# Editing a minibinder against a spider ML domain protein

The starting design is a 93-residue minibinder that rests its first and third helices against an ML domain-containing protein from Caerostris. All structures and effects described here are computed from a structural model: they are plausible, but none has been measured.

Target sequence: MYFVGILFSLFVIYAAAEKVPFIPCRDSTSVLGVAIHPCNSLDIEGWRTCVVSRQTVIRVQAAVLPPFDALNLETVASASVNNHLIHLPHSGINPCVENIMPSCPLIKDEMYIFTFHFNVLFYSPSVRMQILFIVRDKNTKMNLGCVKLPIMIDPES

Starting design: DEEEEEEEFESEEAIQQRIERLIAALEKAFEMAEDDDDPEERAIFKKFKKLKKAAKKKKKKGGSKGSKSLKLLKKLQKAFTKLVKKKFRKPAQ

Here is the predicted structure of the unmutated complex.
């Protein structure tokens, strides 16, 4: 049937983010789910991996129940590539400025959505990597949320 | 020396700001939805519209105090939590 393509065009605008598997950091249960858009989700070596294209902006969203009240937050973001840690530019930002819905302050056990946008640079290598992303209390350094996201850069992009 | 007047989370203004921010969050969360006719999401949307109307009336009345504003905030929070859990829960693998 040829008409499925028309319906898919109409729905692509709505269904932006794909729910993806994530690896919670040890002793972190605050993140309930992660969604990424765009995401070409493939099984790579037994892991569902989000394959992303160069020169695109990906939106990563996480549903979080804070384990404590928080007012001043900071991010730590890095990528692990072949056991090398690469510092990502989102480290050190204050997510309360524009990355949390509803906005700060955060109240323990209430629901929040964190949203971050990442530019996939044209020179990014086509390797499997793991993005470590942490939001923590700026003063105590206690992790409010922590995830590891397997991704891969599309070699054909 | 009492200069710790920063516990204003529960002031009337803070509660109203929380309500407005939560309404905005709910509106964005419904935009994230795949606009299907899920009965549960539709029920949450109908409840949200009633709570949004109630929030507008309280703003016009000029700050009825205490439990009614907090109760409205709690109901909005519950609706947001329910919607987010529905949209971000991973299906069983």
């Amino acid at each position: 049937m040829y008409f499925v393509g028309i319906l898919f065009s109409l729905f692509v605008i709505y269904a932006a983010a794909e729910k993806v598997p994530f690896i919670p950091c040890r002793d972190s249960t605050s993140v309930l789910g992660v969604a990424i858009h765009p995401c070409n989700s493939l099984d790579i070596e037994g892991w569902r991996t989000c394959v992303v294209s160069r020169q695109t902006v990906i939106r990563v969203q996480a549903a979080v129940l804070p384990p404590f009240d928080a007012l001043n937050l900071e991010t730590v973001a890095s990528a692990s590539v072949n056991n090398h840690l690469i510092h990502l530019p989102h480290s050190g930002i204050n997510p309360c400025v524009e990355n949390i819905m509803p906005s700060c302050p955060l109240i323990k056990d209430e629901m929040y959505i964190f949203t971050f946008h990442f530019n996939v640079l044209f020179y990014s290598p086509s390797v499997r990597m793991q993005i470590l992303f942490i939001v923590r209390d700026k003063n105590t350094k206690m992790n409010l949320g922590c995830v590891k996201l397997p991704i891969m850069i599309d070699p054909e992009s | 020396d009492e200069e710790e007047e920063e516990e204003e989370f529960e002031s009337e203004e803070a509660i109203q700001q929380r309500i407005e921010r939560l309404i905005a969050a709910l509106e964005k969360a419904f935009e994230m939805a795949e606009d299907d006719d899920d009965p549960e999401e539709r029920a949450i949307f109908k409840k949200f519209k009633k709570l949004k109307k109630a929030a507008k009336k309280k703003k016009k009345k000029g700050g009825s105090k205490g439990s009614k504003s907090l109760k409205l905030l709690k109901k909005l929070q519950k609706a947001f939590t329910k919607l987010v859990k529905k949209k971000f829960r991973k299906p069983a693998q």

On binder helix 1, Arg21, Leu22, Ala25 and Lys28 lie along the target loop from Met101 to Ser103, while Arg18 forms a salt bridge with target Glu110. On helix 3, Phe80 and Val84 cover target Met111 and Ile113, and Phe88 lies across the target strands carrying Gly33 to Ala35 and Gln61 to Ala63.

Each design is compared with the parent sequence, meaning the best one so far.

## 1. R18I, L22A, Q77R

With R18I, L22A and Q77R, the design is predicted to bind worse. Binder Ile18 cannot keep the salt bridge to target Glu110, and Arg77 loses the hydrogen bond that glutamine makes to the same residue. The small Ala22 only grazes target Pro102. Any of these losses could contribute.

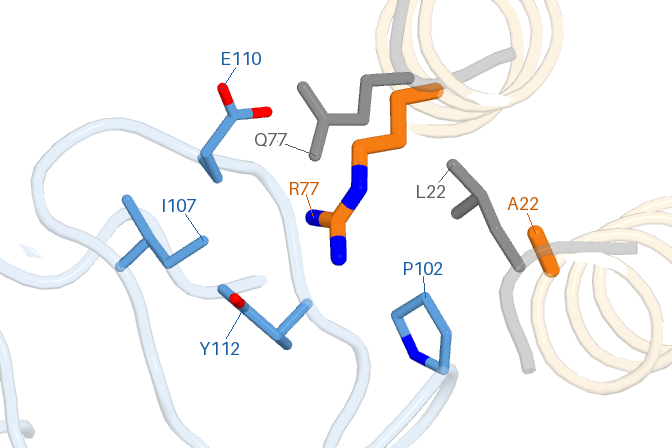
Q77R and L22A near target Pro102, Ile107, Glu110 and Tyr112, with old side chains gray, new ones orange and target residues blue. The close-ups each come from a single predicted structure, whose polar contacts are dashed; the discussion ignores those that don't recur across predictions.

## 2. R18Q, D35S, R89L

R18Q, D35S and R89L are predicted to impair binding greatly. Neutral Gln18 gives up the salt bridge to target Glu110 and most of the packing on target Ile107, while Ser35 loses a faint touch on target Tyr14. Binder Leu89 gains a hydrophobic contact with target Leu32, apparently too little to compensate.

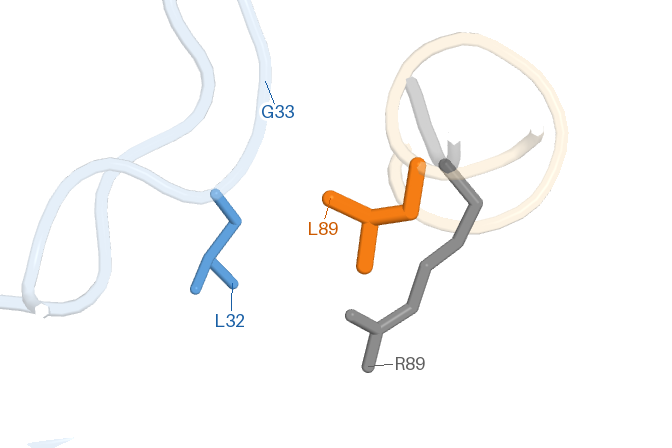
R89L beside target Leu32 and Gly33.

## 3. K28E, R89K, Q93E

The combination of K28E, R89K and Q93E is computed to be roughly neutral. Binder Glu28 rests on target Met101, as lysine does, and adds a hydrogen bond to target Tyr14. Neither Lys89 nor Glu93 holds a lasting contact. The starting design remains the parent sequence.

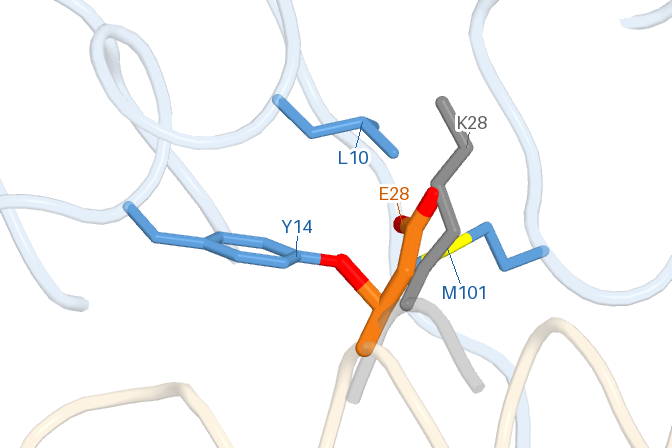
K28E with target Leu10, Tyr14 and Met101.

## 4. E34N, D35E, F80N

The design carrying E34N, D35E and F80N is predicted to bind far worse, and it cannot be placed reliably on the target. In the parent sequence, Glu34 and Asp35 merely brush target Tyr14, whereas Phe80 sits against target Pro102, Met111 and Ile113. Putting a small polar amide on that hydrophobic patch is the likeliest cause, though it is not tested alone.

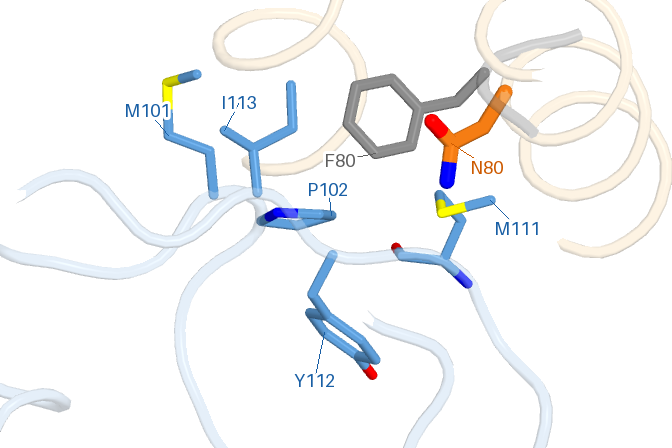
F80N laid onto the parent's pose, near target Pro102, Met111 and Ile113.

## 5. E7K, A33P, E34G

Together, E7K, A33P and E34G are predicted to improve binding. In the binder loop after helix 1, Pro33 meets target Ala16 and Ala17, where alanine has no stable contact. Lys7 and Gly34 stay clear of the target. A rigid proline next to a flexible glycine may help the loop settle, but their effects cannot be separated. All three edits enter the parent sequence.

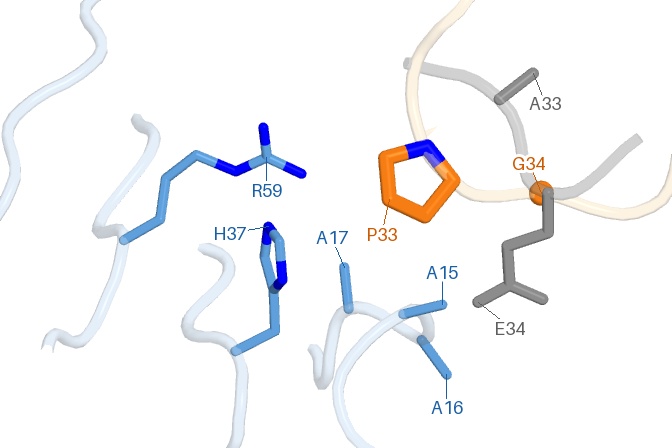
A33P and E34G near target Ala15, Ala16 and Ala17, with the old binder laid onto the new pose.

## 6. L22E, P33S, F88L

L22E, P33S and F88L are computed to be highly unfavorable, and no dependable pose emerges. Judging from the parent, Glu22 would bring a charge near target Pro102, Ser33 removes the ring that meets target Ala16 and Ala17, and Leu88 offers the target strands less surface than phenylalanine.

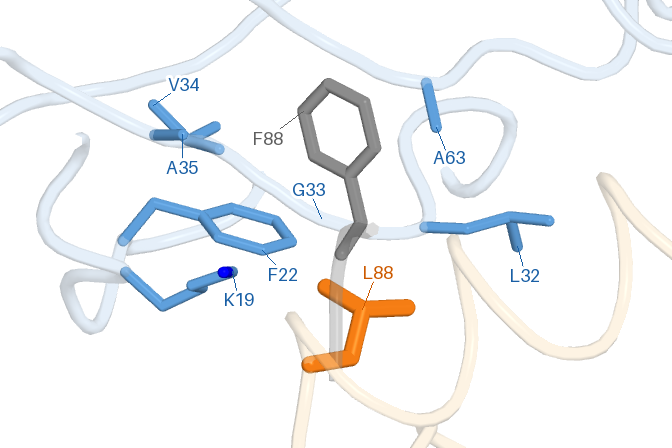
F88L laid onto the parent's pose, near target Gly33, Val34, Ala35 and Ala63.

## 7. R21K, D36P, K85R

With R21K, D36P and K85R, the design is predicted to bind better. The parent's Arg21 only skims the target loop from Pro102 to Pro105, while Lys21 settles onto target Pro102 and Ser103, perhaps because its slimmer tip fits more easily. Binder Pro36 makes no lasting contact, and Arg85 sits more loosely on target Met111 than lysine does. The contacts point to position 21 without proving it, and all three edits are carried forward.

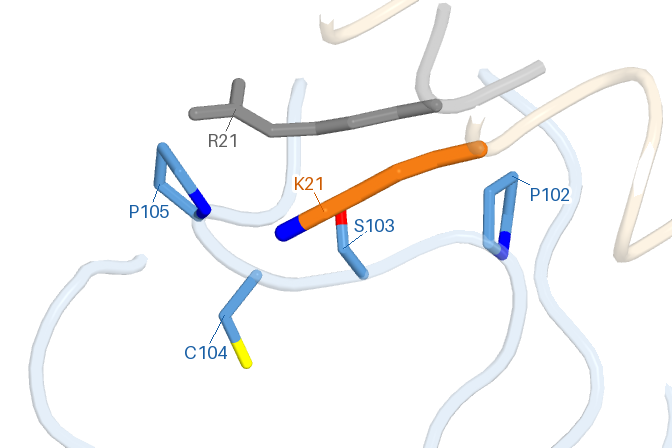
R21K beside target Pro102, Ser103, Cys104 and Pro105.

## 8. R18Y, V84I, P91V

R18Y, V84I and P91V are predicted to impair binding severely. Binder Tyr18 trades the salt bridge for packing on target Pro102 and Ser103 and a hydrogen bond to target Tyr112. Ile84 keeps valine's partners, but Val91 lets go of target Arg48. The binder also shifts, separating its Phe80 from target Ile113 and its Phe88 from target Ala62, so the new contacts may come at the expense of the overall fit.

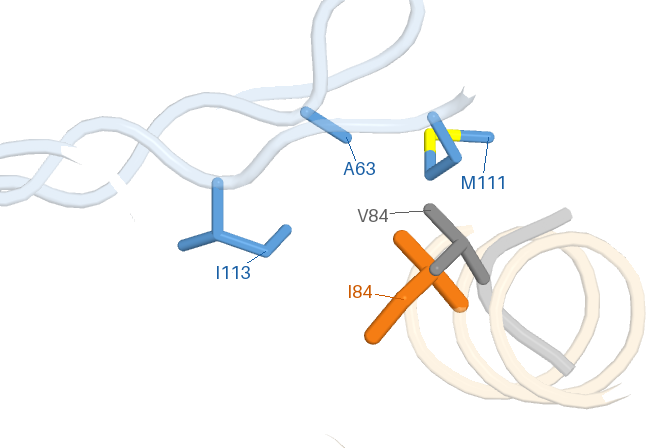
V84I with target Ala63, Met111 and Ile113.

## 9. K21E, M32S, F88L

The set K21E, M32S and F88L is computed to be strongly unfavorable. Binder Glu21 scarcely reaches target Pro102, and Ser32 only brushes target Ala15. Leu88 leaves phenylalanine's site for target Tyr14 and Leu32. As the pose shifts, helix 1 picks up target Phe8 and Val12, but established contacts with target Met101, Pro102 and Ile113 are lost.

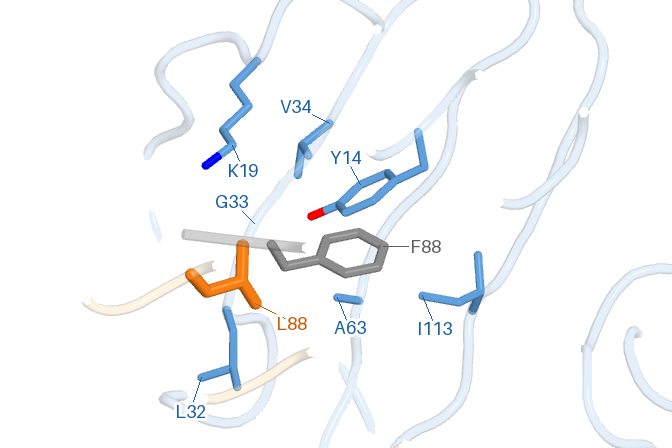
F88L among target Tyr14, Leu32, Gly33, Ala63 and Ile113.

## 10. K21R, F80M, P91L

After K21R, F80M and P91L, the design is predicted to bind much worse, with no trustworthy pose. All three replaced residues touch the target in the parent sequence. Methionine is hydrophobic, but it may not cover target Pro102, Met111 and Ile113 as the flat ring of binder Phe80 does.

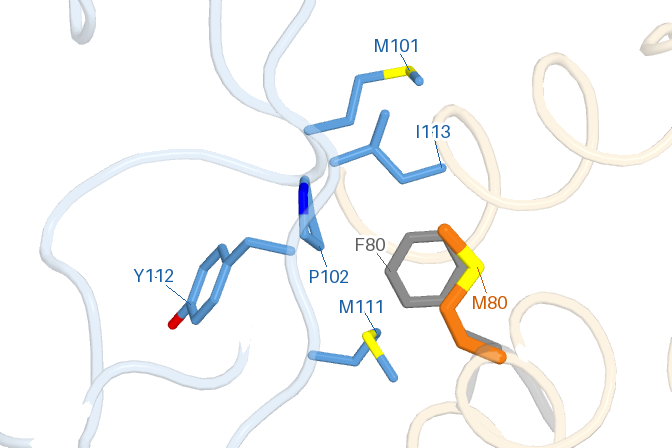
F80M laid onto the parent's pose, beside target Pro102, Met111 and Ile113.

## 11. R85L, F88Y, K90R

R85L, F88Y and K90R are predicted to impair binding. Binder Leu85 and Arg90 sit more firmly on target Met111 and Phe22, respectively. Tyr88 gains a hydrogen bond to target Gln61 but loses target Val34, Ala35 and Ala62. Accommodating the hydroxyl may draw the ring away from its close fit on the strands.

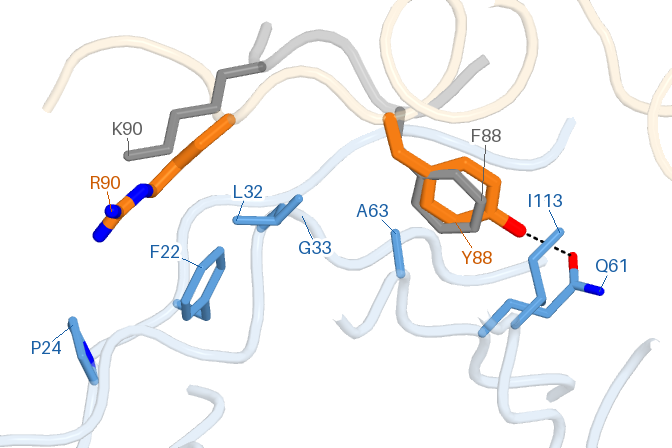
F88Y and K90R with target Phe22, Gly33, Gln61, Ala63 and Ile113.

## 12. R18E, K21I, A29T

The edits R18E, K21I and A29T are computed to be very unfavorable, leaving the binder's placement uncertain. Binder Glu18 would face target Glu110 with a like charge, plausibly turning attraction into repulsion. Branched side chains at binder positions 21 and 29 may also suit the helix poorly.

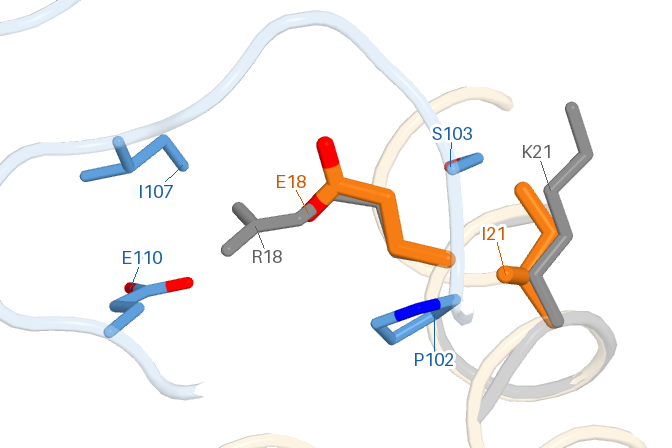
K21I and R18E laid onto the parent's pose, near target Pro102, Ser103, Ile107 and Glu110.

## 13. K21R, M32F, V84A

With K21R, M32F and V84A, the design is predicted to bind far worse. Binder Arg21 again only skims the target loop, yet Phe32 gains packing on target Gln61, Met101 and Ile113, and Ala84 still meets target Met111 and Ile113. Alanine may fill that space less well, but the contacts do not explain so large a drop.

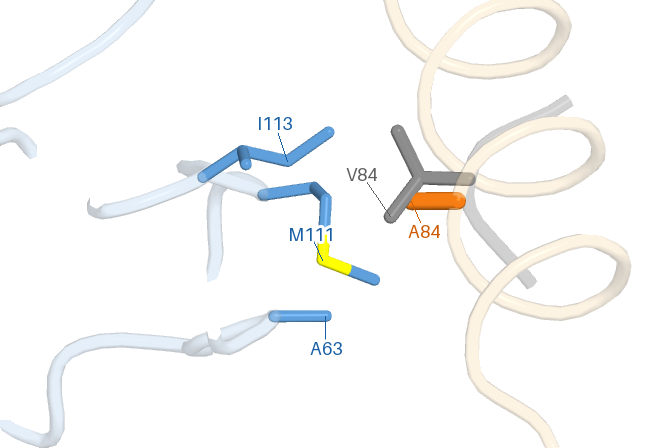
V84A against target Ala63, Met111 and Ile113.

## 14. Q77L, K87E, A92G

Q77L, K87E and A92G are predicted to impair binding sharply, and no reliable pose is found. In the parent, Gln77 lies against target Glu110, Lys87 grazes target Lys19, and Ala92 has no stable partner. Leucine may be a poor neighbor for the charged Glu110, though these modest contacts leave the cause unclear.

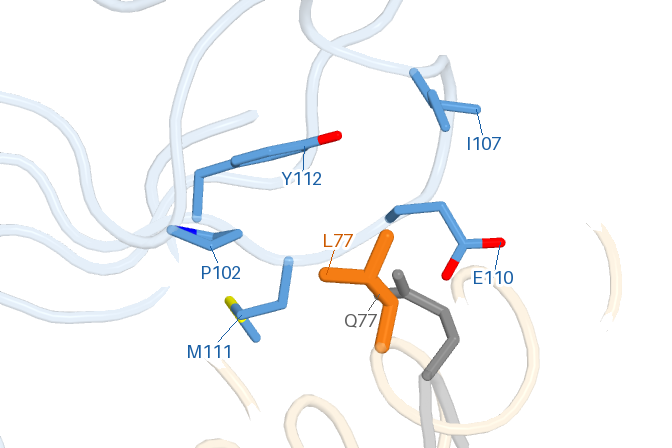
Q77L near target Ile107, Glu110, Met111 and Tyr112.

## 15. V84I, R85A, K87T

The helix 3 edits V84I, R85A and K87T are computed to be highly unfavorable, with no convincing placement. The parent's Arg85 and Lys87 touch the target only lightly, so suspicion falls on Ile84 crowding target Met111 and Ile113. That would fit design 8, but neither design isolates the edit.

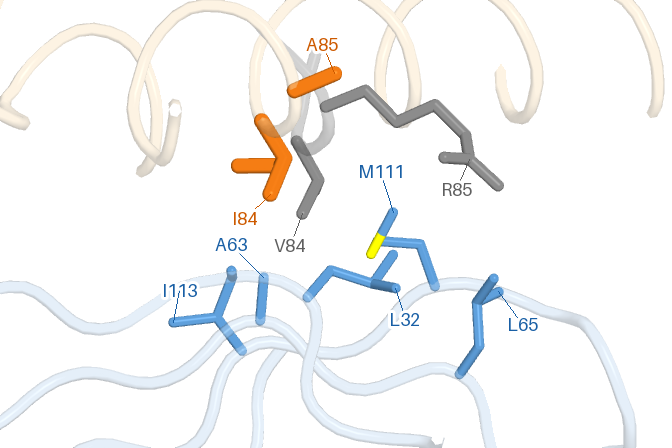
V84I and R85A with target Leu32, Leu65, Met111 and Ile113.

## 16. K87E, F88L, R89W

The design with K87E, F88L and R89W is predicted to bind much worse, and its pose is unresolved. Binder Lys87 and Arg89 only brush target Lys19 in the parent, so losing the broad contact of Phe88 is the simplest explanation, consistent with designs 6 and 9.

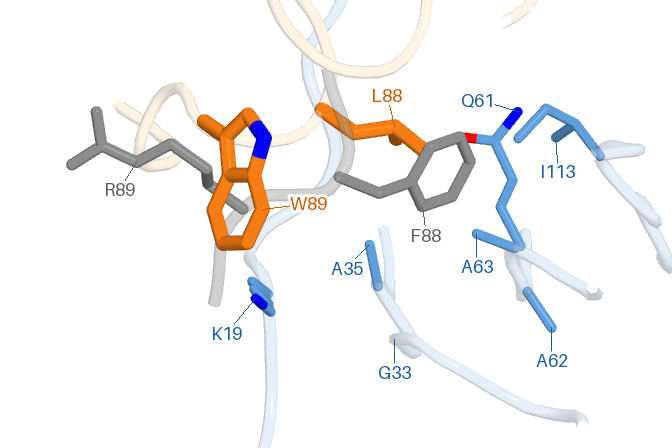
F88L and R89W near target Lys19, Gly33, Gln61, Ala63 and Ile113.

## The final design

Design 7 is the best overall and is predicted to bind better than the start, with a confidently modelled interface. It carries E7K, R21K, A33P, E34G, D36P and K85R.

Final sequence: DEEEEEKEFESEEAIQQRIEKLIAALEKAFEMPGDPDDPEERAIFKKFKKLKKAAKKKKKKGGSKGSKSLKLLKKLQKAFTKLVRKKFRKPAQ

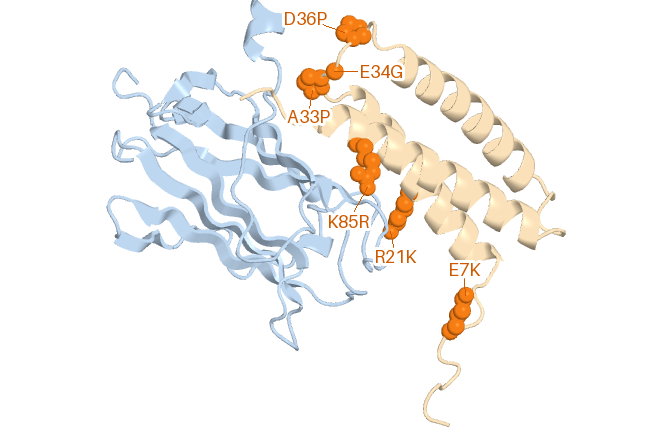
The whole final complex, with the target pale blue, the binder pale orange and side chains that differ from the start as orange spheres.

## What this target wants from a binder

Because the edits come in groups, preferences at single positions are inferences. The predictions favor a closely fitted hydrophobic face on binder helix 3: Phe88 across the target strands, Phe80 on target Pro102, Met111 and Ile113, and a valine-sized residue between them at position 84.

Around that core, they favor binder Arg18 and a neutral, polar Gln77 beside target Glu110, with Lys21, Leu22 and Ala25 along the target's Pro102 loop. Binder Pro33 and Pro91 add outlying contacts with target Ala16 and Arg48, and position 28 appears to accept either charge while resting on target Met101.

The predictions disfavor removing the positive charge at binder position 18, resizing Val84, or replacing either interface phenylalanine, even with another hydrophobic or aromatic residue. In these designs, extra contacts at the rim do not make up for such changes.